Side-chain recognition between a minibinder and ribosomal protein uL10

The target is the bacterial large ribosomal subunit protein uL10.

Target sequence: MPTPEKARQIEEISDILRTASVAILTDYRGLNVAELTAFRRRLQEHQANLRVVKNTLTRIAAERTGNQVITPLLEGPTALVYTTADPVTAAKLAVEFARQSRILTIKGALLGGQLLAVADVEALATLPPREELLAKVVGGLQAPLYGLVSVLSGPIRGLLYVLQARVRQLEGEGAAEAA

Starting binder sequence: GREARKREIRRVAREQNKKFRQAEKEIEEIEKQGKLLRLIALVFRVYLKQDQEEFERAVEELLQ

This is the structural model for those sequences.
């Protein structure tokens, strides 16, 4: 039925497009159920997921979330490889699987609201982990990047620790209330 | 008391938000230095946004 079930699917796809750090569009034609299941499990081990989507519903979701840039890629069967965690990890897994299976093909990706071509997704998959990437960029540029280093080199837990310590200084006593 | 504690939490959060804004400007400078670095700048924007959102949630919890 075109309304209740399709409306639910559009909302789900819209949520993916709105919240994912990366959504990689793939053509899965030729993969059997066992291969797709194994790929989905591997993605889930790394905080990523695989979702087969209908292009007509995905076009509507893209329009609703301001991501119409992906619409030209919605030709032929589409599955989304996506994550709310590290986009580099998701790209590595998708590119690796495409190369190993020789069946899955990458159409492009949505990263931070920007459209990536296939070559960009492949480049994304080659990037080192966050701390190493930051160090290489800082070492290769002559501009001061003190703000970027301060923020990206520390996890949120470290930021909370500093905030809790300042609260304790004001009280001059006991443990902070935050947890 | 409790209101003084909340006031200091907000002051520290404002200081940290200045660092987020400075980092954003620095990402813009990376992007300007060449097309090769455009992808890396985009990745840094994603990391920065994730960290900022996590920090904002934590601050909201502390202010309750």
């Amino acid at each position: 039925m075109p309304t209740p079930e399709k409306a639910r699917q559009i909302e789900e796809i819209s949520d993916i497009l709105r919240t994912a750090s990366v959504a990689i569009l793939t053509d899965y034609r030729g993969l059997n159920v066992a291969e797709l299941t194994a790929f989905r499990r591997r993605l889930q081990e790394h905080q990523a997921n695989l979702r087969v989507v209908k292009n007509t519903l995905t076009r509507i979701a893209a329009e609703r979330t301001g991501n119409q840039v992906i619409t030209p890629l919605l030709e032929g069967p589409t599955a989304l490889v996506y994550t709310t965690a590290d986009p580099v990890t998701a790209a590595k897994l998708a590119v690796e699987f495409a190369r190993q299976s020789r069946i899955l093909t990458i159409k492009g990706a949505l990263l931070g609201g920007q459209l990536l071509a296939v070559a960009d997704v492949e480049a994304l998959a080659t990037l080192p982990p966050r701390e190493e990437l930051l160090a290489k960029v800082v070492g290769g540029l002559q501009a001061p990047l003190y703000g970027l280093v301060s923020v990206l080199s520390g996890p949120i837990r470290g930021l909370l620790y500093v905030l809790q310590a300042r609260v304790r200084q004001l009280e001059g006593e006991g443990a902070a209330e935050a947890a | 008391g409790r209101e003084a504690r909340k006031r200091e939490i907000r002051r520290v959060a404002r200081e940290q938000n200045k660092k987020f804004r400075q980092a954003e400007k620095e990402i813009e400078e990376i992007e300007k230095q060449g097309k090769l670095l455009r992808l890396i700048a985009l990745v840094f924007r994603v990391y920065l946004k994730q960290d900022q959102e996590e920090f904002e949630r934590a601050v909201e919890e502390l202010l309750q």

All structures and binding outcomes here are computed predictions, and none has been measured experimentally.

The first mutant of the binder is Glu26→Lys + Tyr47→Phe. Glu26, in helix 1, hydrogen-bonds to the target backbone at Gly147 and Leu148, while Tyr47, in helix 2, hydrogen-bonds to target Asp86. The pair is predicted to impair binding. Lys26 retains only Leu148 and Phe47 only Arg130, probably because neither has the oxygen atoms those bonds need. The starting sequence remains the best design so far.

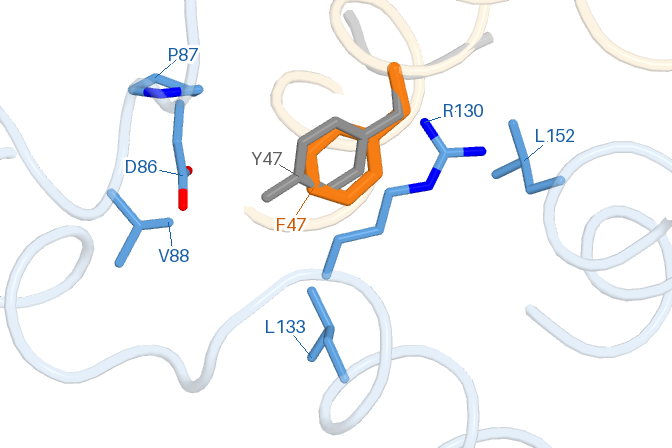
Tyr47→Phe near target Asp86 and Arg130, with the old side chain gray, the new one orange and target residues blue. Only one of the repeated predictions is pictured each time, with dashes for its possible hydrogen bonds; the discussion ignores those that don't recur across predictions.

Phe44→Leu + Gln50→Asn + Glu54→Asp shrinks three residues of helix 2. Phe44 sits among the target's Leu133, Leu134, Val137, Leu148 and Leu152, Gln50 bonds to its Thr84 and Ala85 backbone, and Glu54 meets its Ile156. The mutant is predicted to be deleterious. Leu44 only grazes the hydrophobic patch, Asn50 bonds to target Ser21 instead, and Asp54 loses contact, suggesting insufficient reach.

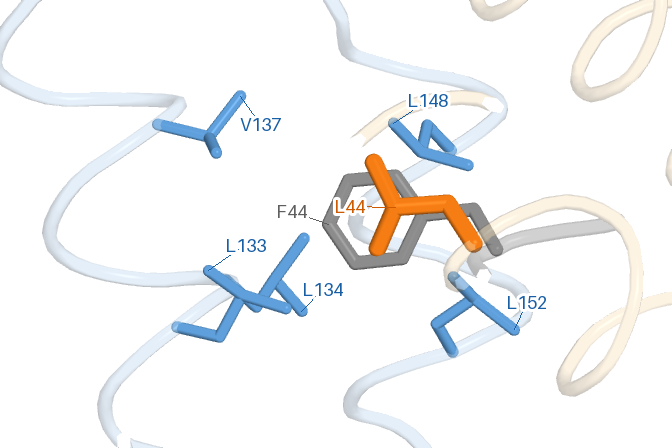
Phe44→Leu among target Leu133, Val137 and Leu148.

Ile9→Trp + Phe44→Met alters the same patch and a helix 1 contact with target Leu163 and Val167. Binding is predicted to suffer. Trp9 finds no lasting partner, Met44 keeps only Leu134 and Val137, and binder Arg5 loses its salt bridge to target Glu171. A flexible chain seems a poor substitute for the broad ring.

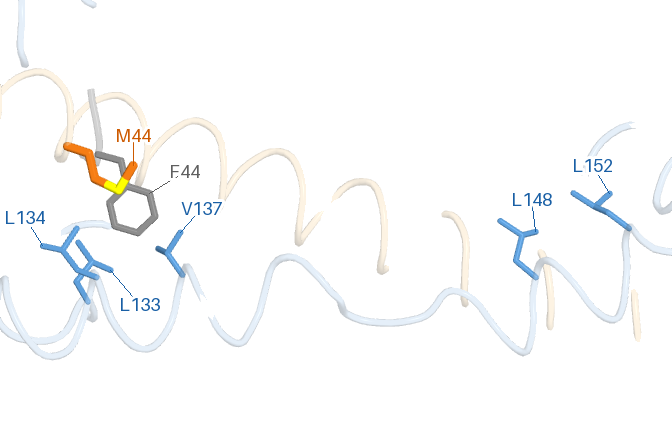
Phe44→Met beside target Leu134 and Val137.

In Ile9→Val + Gln33→Val + Gln50→Ile, the original residues respectively touch target Leu163 and Val167, brush Leu141 and Ala143, and bond to the Thr84 and Ala85 backbone. The prediction is strongly deleterious. No reliable complex emerges, though isoleucine's inability to make glutamine's hydrogen bonds may contribute.

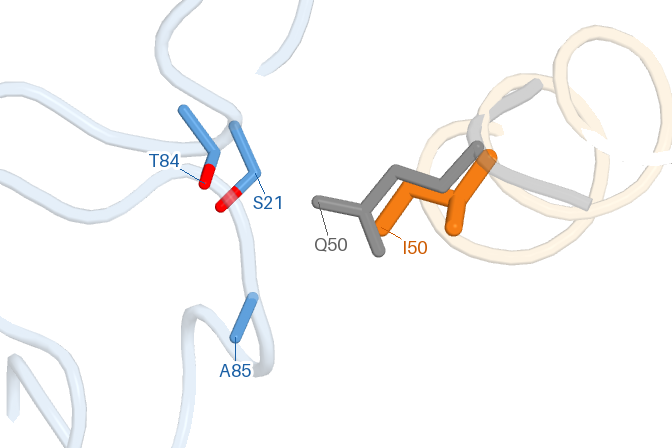
Gln50→Ile near target Thr84 and Ala85.

Glu26→Tyr + Ile40→Phe + Val59→Phe replaces the backbone-binding glutamate, an isoleucine against target Leu127, Leu133 and Val137, and a valine outside the interface. These edits are predicted to impair binding. Tyr26 touches Gly147 and Leu148 without hydrogen bonds, Phe40 keeps only Leu127, and Phe59 contacts no target residue. The added bulk apparently fits less well.

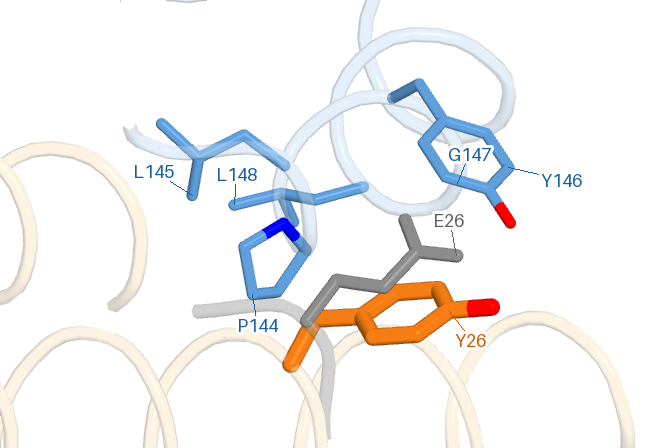
Glu26→Tyr beside target Gly147 and Leu148.

Val12→Ala + Ala58→Leu changes the binder's contacts with target Leu163 and Leu160, respectively. The mutant is predicted to be neutral and is not retained. Both positions keep their partners, while binder Phe55 loses target Leu159. The sites may tolerate different sizes, or the effects may cancel.

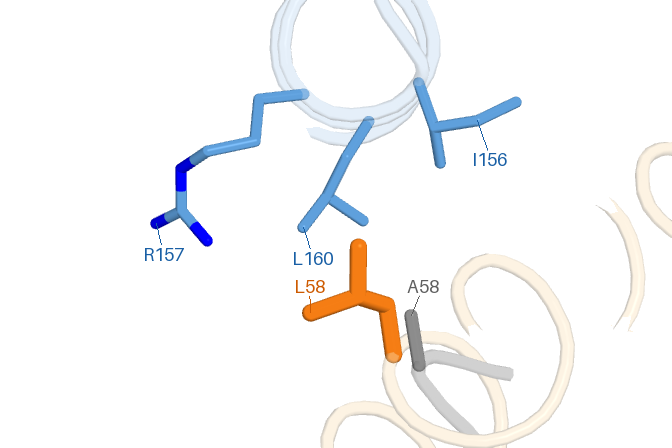
Ala58→Leu near target Leu160.

Leu39→Trp + Phe44→Met + Gln50→Tyr revisits the hydrophobic patch and the Thr84 loop, and replaces a leucine lying against target Leu116, Ala123 and Leu124. The combination is predicted to be deleterious. Trp39 trades Leu116 for Asp120 and Leu127, Met44 holds only Leu148, and Tyr50 merely skims Thr84. Losses at positions 44 and 50 plausibly outweigh anything tryptophan adds.

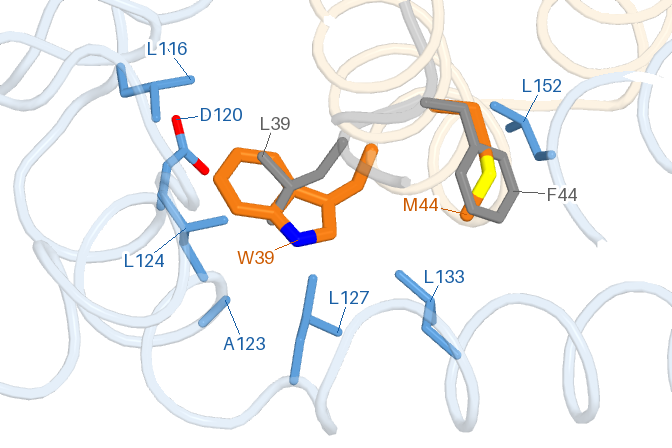
Leu39→Trp + Phe44→Met with target Ala123, Leu124 and Leu133.

Ile9→Met + Leu39→Arg + Leu62→Met replaces two residues touching target Leu163, along with the leucine beside target Leu116 and Leu124. It is predicted to impair binding severely. The binder cannot be placed with confidence. Burying arginine's charge among leucines is one possible cause.

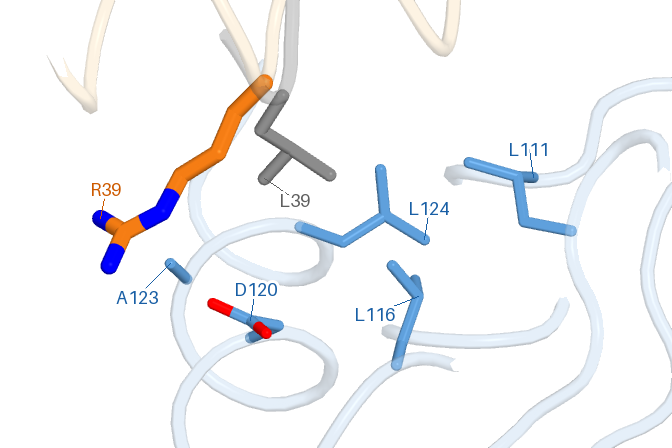
Leu39→Arg near target Leu116, Ala123 and Leu124.

Leu39→Pro + Tyr47→Lys changes that leucine again, with the tyrosine that contacts target Asp86 and Arg130. A strongly deleterious effect is predicted, and the binding geometry is uncertain. Proline may disrupt helix 2, and lysine may be repelled by Arg130.

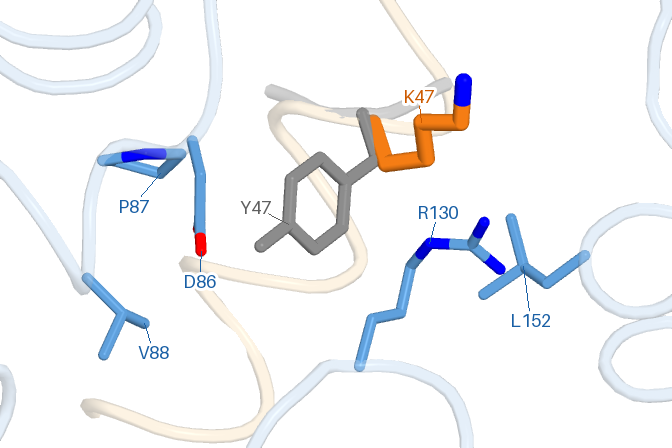
Tyr47→Lys near target Asp86 and Arg130.

Glu8→Asp + Glu26→Tyr + Leu62→Val edits the binder's contacts with target Leu170, the Gly147 region and Leu163, respectively. The mutant is predicted to weaken binding. Asp8 loses contact, and Val62 shifts to target Gln164. Tyr26 now bonds to the target's Pro144 backbone, which probably does not replace the glutamate's bonds.

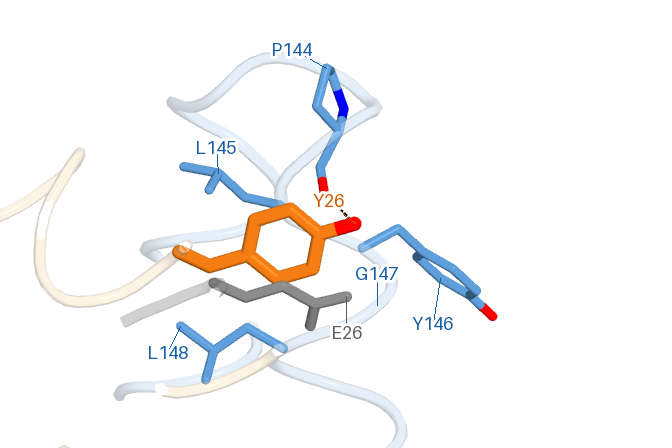
Glu26→Tyr along target Pro144 to Leu148.

Leu39→Tyr + Gln50→Trp + Phe55→Ile alters helix 2 where it meets target Leu116 and Leu124, the Thr84 loop, and Ile156 and Leu159. Binding is predicted to be greatly impaired. Without a dependable structure, crowding by the new rings and loss of the phenylalanine's surface remain conjectures.

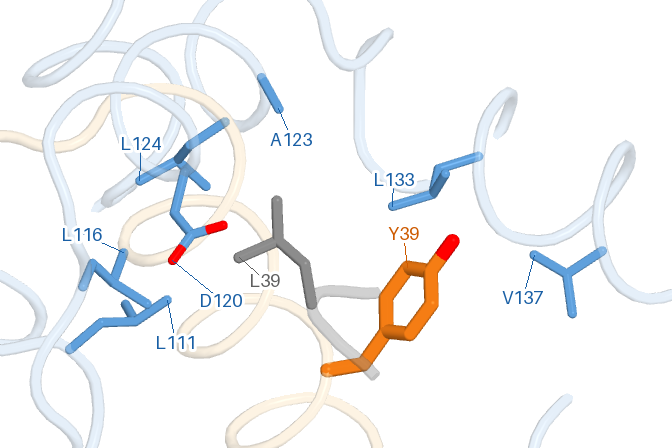
Leu39→Tyr, overlaid on the earlier design's pose, near target Leu116, Ala123 and Leu124.

Ala23→Lys + Val46→Phe + Leu48→Trp enlarges three nonpolar residues. Ala23 and Leu48 both touch target Val151, and Val46 lies against target Ser21, Pro87 and Leu111. This mutant is predicted to be highly deleterious. No trustworthy arrangement is found, perhaps because these sites lack room.

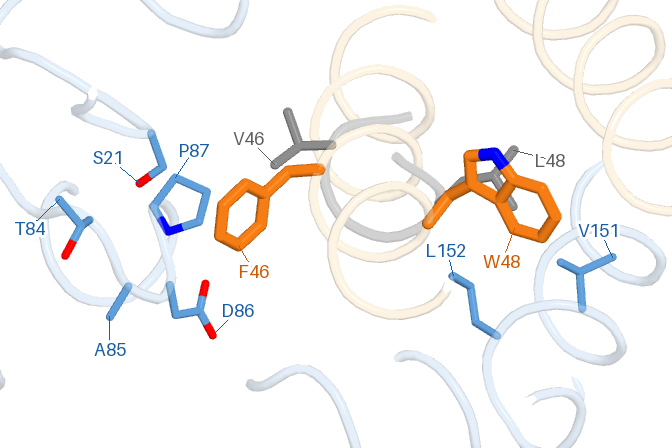
Val46→Phe + Leu48→Trp near target Ser21, Pro87 and Val151.

Leu42→Met + Asp51→Glu lengthens two side chains in helix 2. Leu42 touches target Leu111 and Gln114, and Asp51 forms a salt bridge with target Arg130. The pair is predicted to improve binding and becomes the best design so far. Met42 additionally reaches target Leu116, while Glu51 keeps the bridge and adds target Val151 and Ile156. Elsewhere, binder Gln22 gains Gly147 and binder Tyr47 gains Leu152. Extra reach with unchanged chemistry is the likely benefit, though neither edit is tested alone.

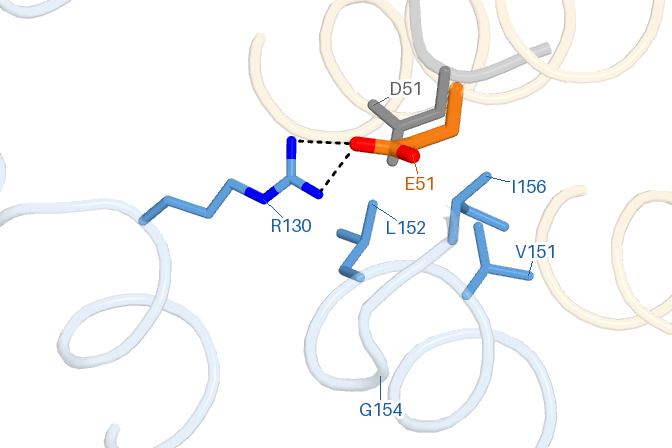
Asp51→Glu with target Arg130, Val151 and Ile156.

On this new background, Ala4→Phe + Phe44→Tyr changes a marginal contact with target Leu170 and the ring in the hydrophobic patch. The result is predicted to be deleterious. Phe4 stays marginal. Tyr44 keeps the ring's partners and bonds to the Leu133 backbone, but binder Ile30 and Ile40 lose target Val137 and Leu127, respectively. Accommodating the hydroxyl may disturb its neighbors.

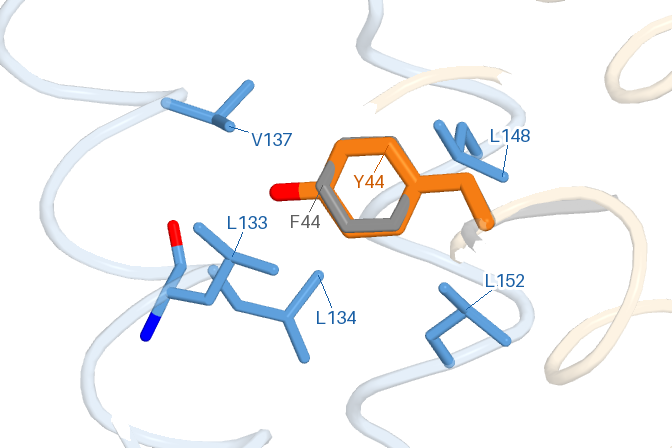
Phe44→Tyr among target Leu133, Val137 and Leu152.

Gly1→Ser + Gln52→Met + Ala58→Met replaces a terminal residue that brushes target Leu170 and Gly174, a glutamine with no regular target partner, and the alanine beside target Leu160. The predicted effect is neutral, so the edits are set aside. Ser1 makes a backbone hydrogen bond with Leu170, Met52 stays unengaged, and Met58 adds target Ile156 and Arg157. The contacts do not explain the absence of a gain.

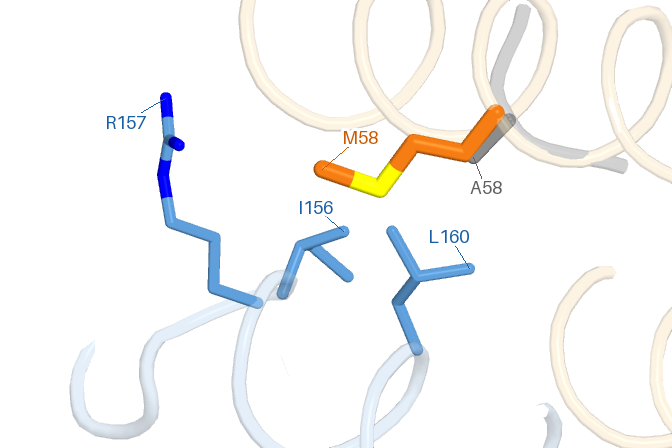
Ala58→Met with target Ile156, Arg157 and Leu160.

Val12→Ile + Phe20→Asn changes helix 1 where it touches target Leu163 and Val151, respectively. It is predicted to impair binding substantially. Ile12 keeps its partner, but Asn20 has none, and binder Gln22 and Glu26 lose target Gly147 and Leu145. Removing the hydrophobic ring probably loosens this stretch.

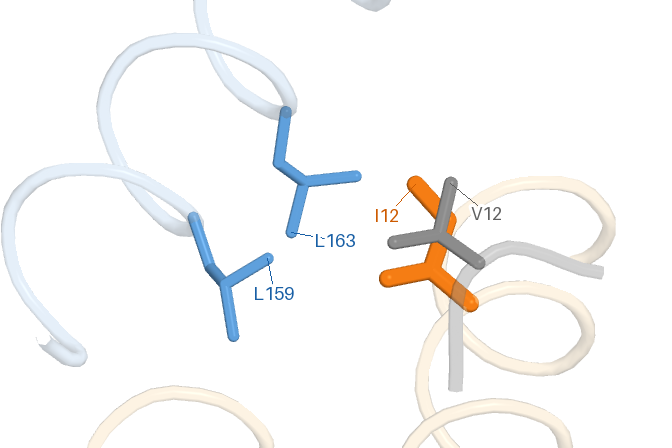
Val12→Ile near target Leu159 and Leu163.

Gly1→Asp + Glu26→Pro + Leu37→Val replaces residues lightly touching target Leu170 and Leu141, and the glutamate, now bonded to the target backbone from Tyr146 to Leu148. The mutant is predicted to be strongly deleterious. Asp1 and Val37 lose contact. Pro26 touches Leu145 and Leu148 but forfeits the hydrogen bonds, and may also distort helix 1.

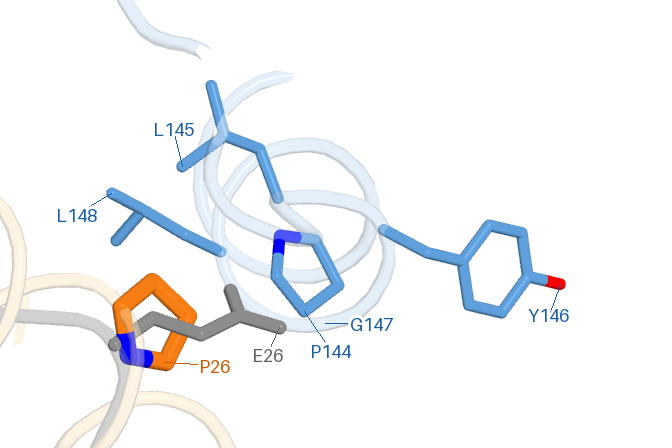
Glu26→Pro beside target Leu145 to Leu148.

Val12→Ile + Leu36→Lys + Ala58→Met changes the contacts with target Leu163 and Leu160, and a leucine, at position 36, that does not engage the target. The mutant is predicted to be beneficial and becomes the best design so far. Ile12 keeps Leu163, Met58 spans Ile156 and Leu160, and Lys36 stays clear, while binder Ile40 and Glu51 lose Val137 and Ile156. Fuller hydrophobic packing or a more polar surface may help, but no edit earns sole credit, and Met58 earlier belonged to a neutral mutant. The tolerance of Ile12 here does point to Phe20→Asn as the earlier liability.

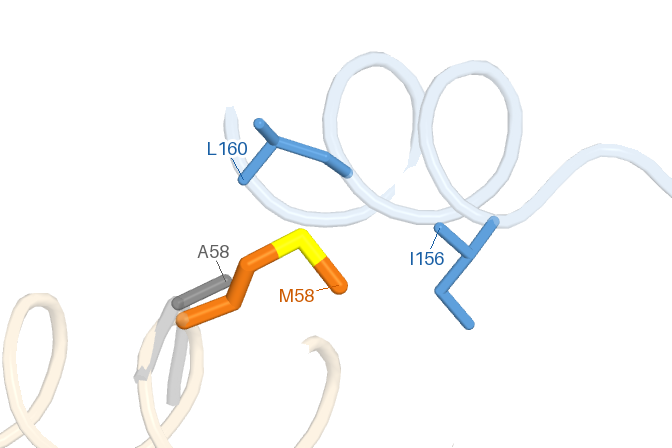
Ala58→Met with target Ile156 and Leu160.

This is the best design overall, carrying Val12→Ile + Leu36→Lys + Leu42→Met + Asp51→Glu + Ala58→Met. Its interface is modelled with confidence, and it is predicted to bind far better than the starting design.

Final binder sequence: GREARKREIRRIAREQNKKFRQAEKEIEEIEKQGKKLRLIAMVFRVYLKQEQEEFERMVEELLQ

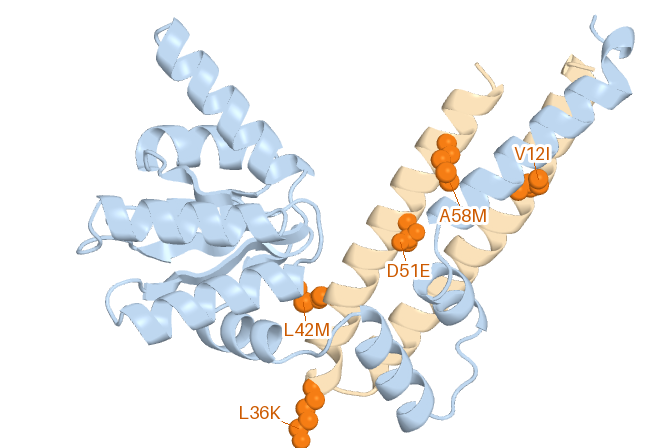
The final complex, with the target pale blue, the binder pale orange and side chains that differ from the start as orange spheres.

The predictions favor a largely hydrophobic interface with well-placed polar anchors, although every inference rests on combined edits. On the binder, they favor phenylalanine at 44 for the target patch around Leu133, Val137 and Leu148, phenylalanine at 20 against Val151, and aliphatic residues at 9, 39, 40 and 46. The preferred anchors are Glu26 for the target backbone around Gly147, Tyr47 for Asp86, Gln50 for the Thr84 loop, and an acid at 51 for Arg130. Modest lengthening that preserves chemistry at 12, 42, 51 and 58 accompanies the predicted gains. The predictions disfavor replacing either phenylalanine, removing the anchors' hydrogen bonds, putting proline in the helices, and adding charge or large rings at close-fitting nonpolar sites.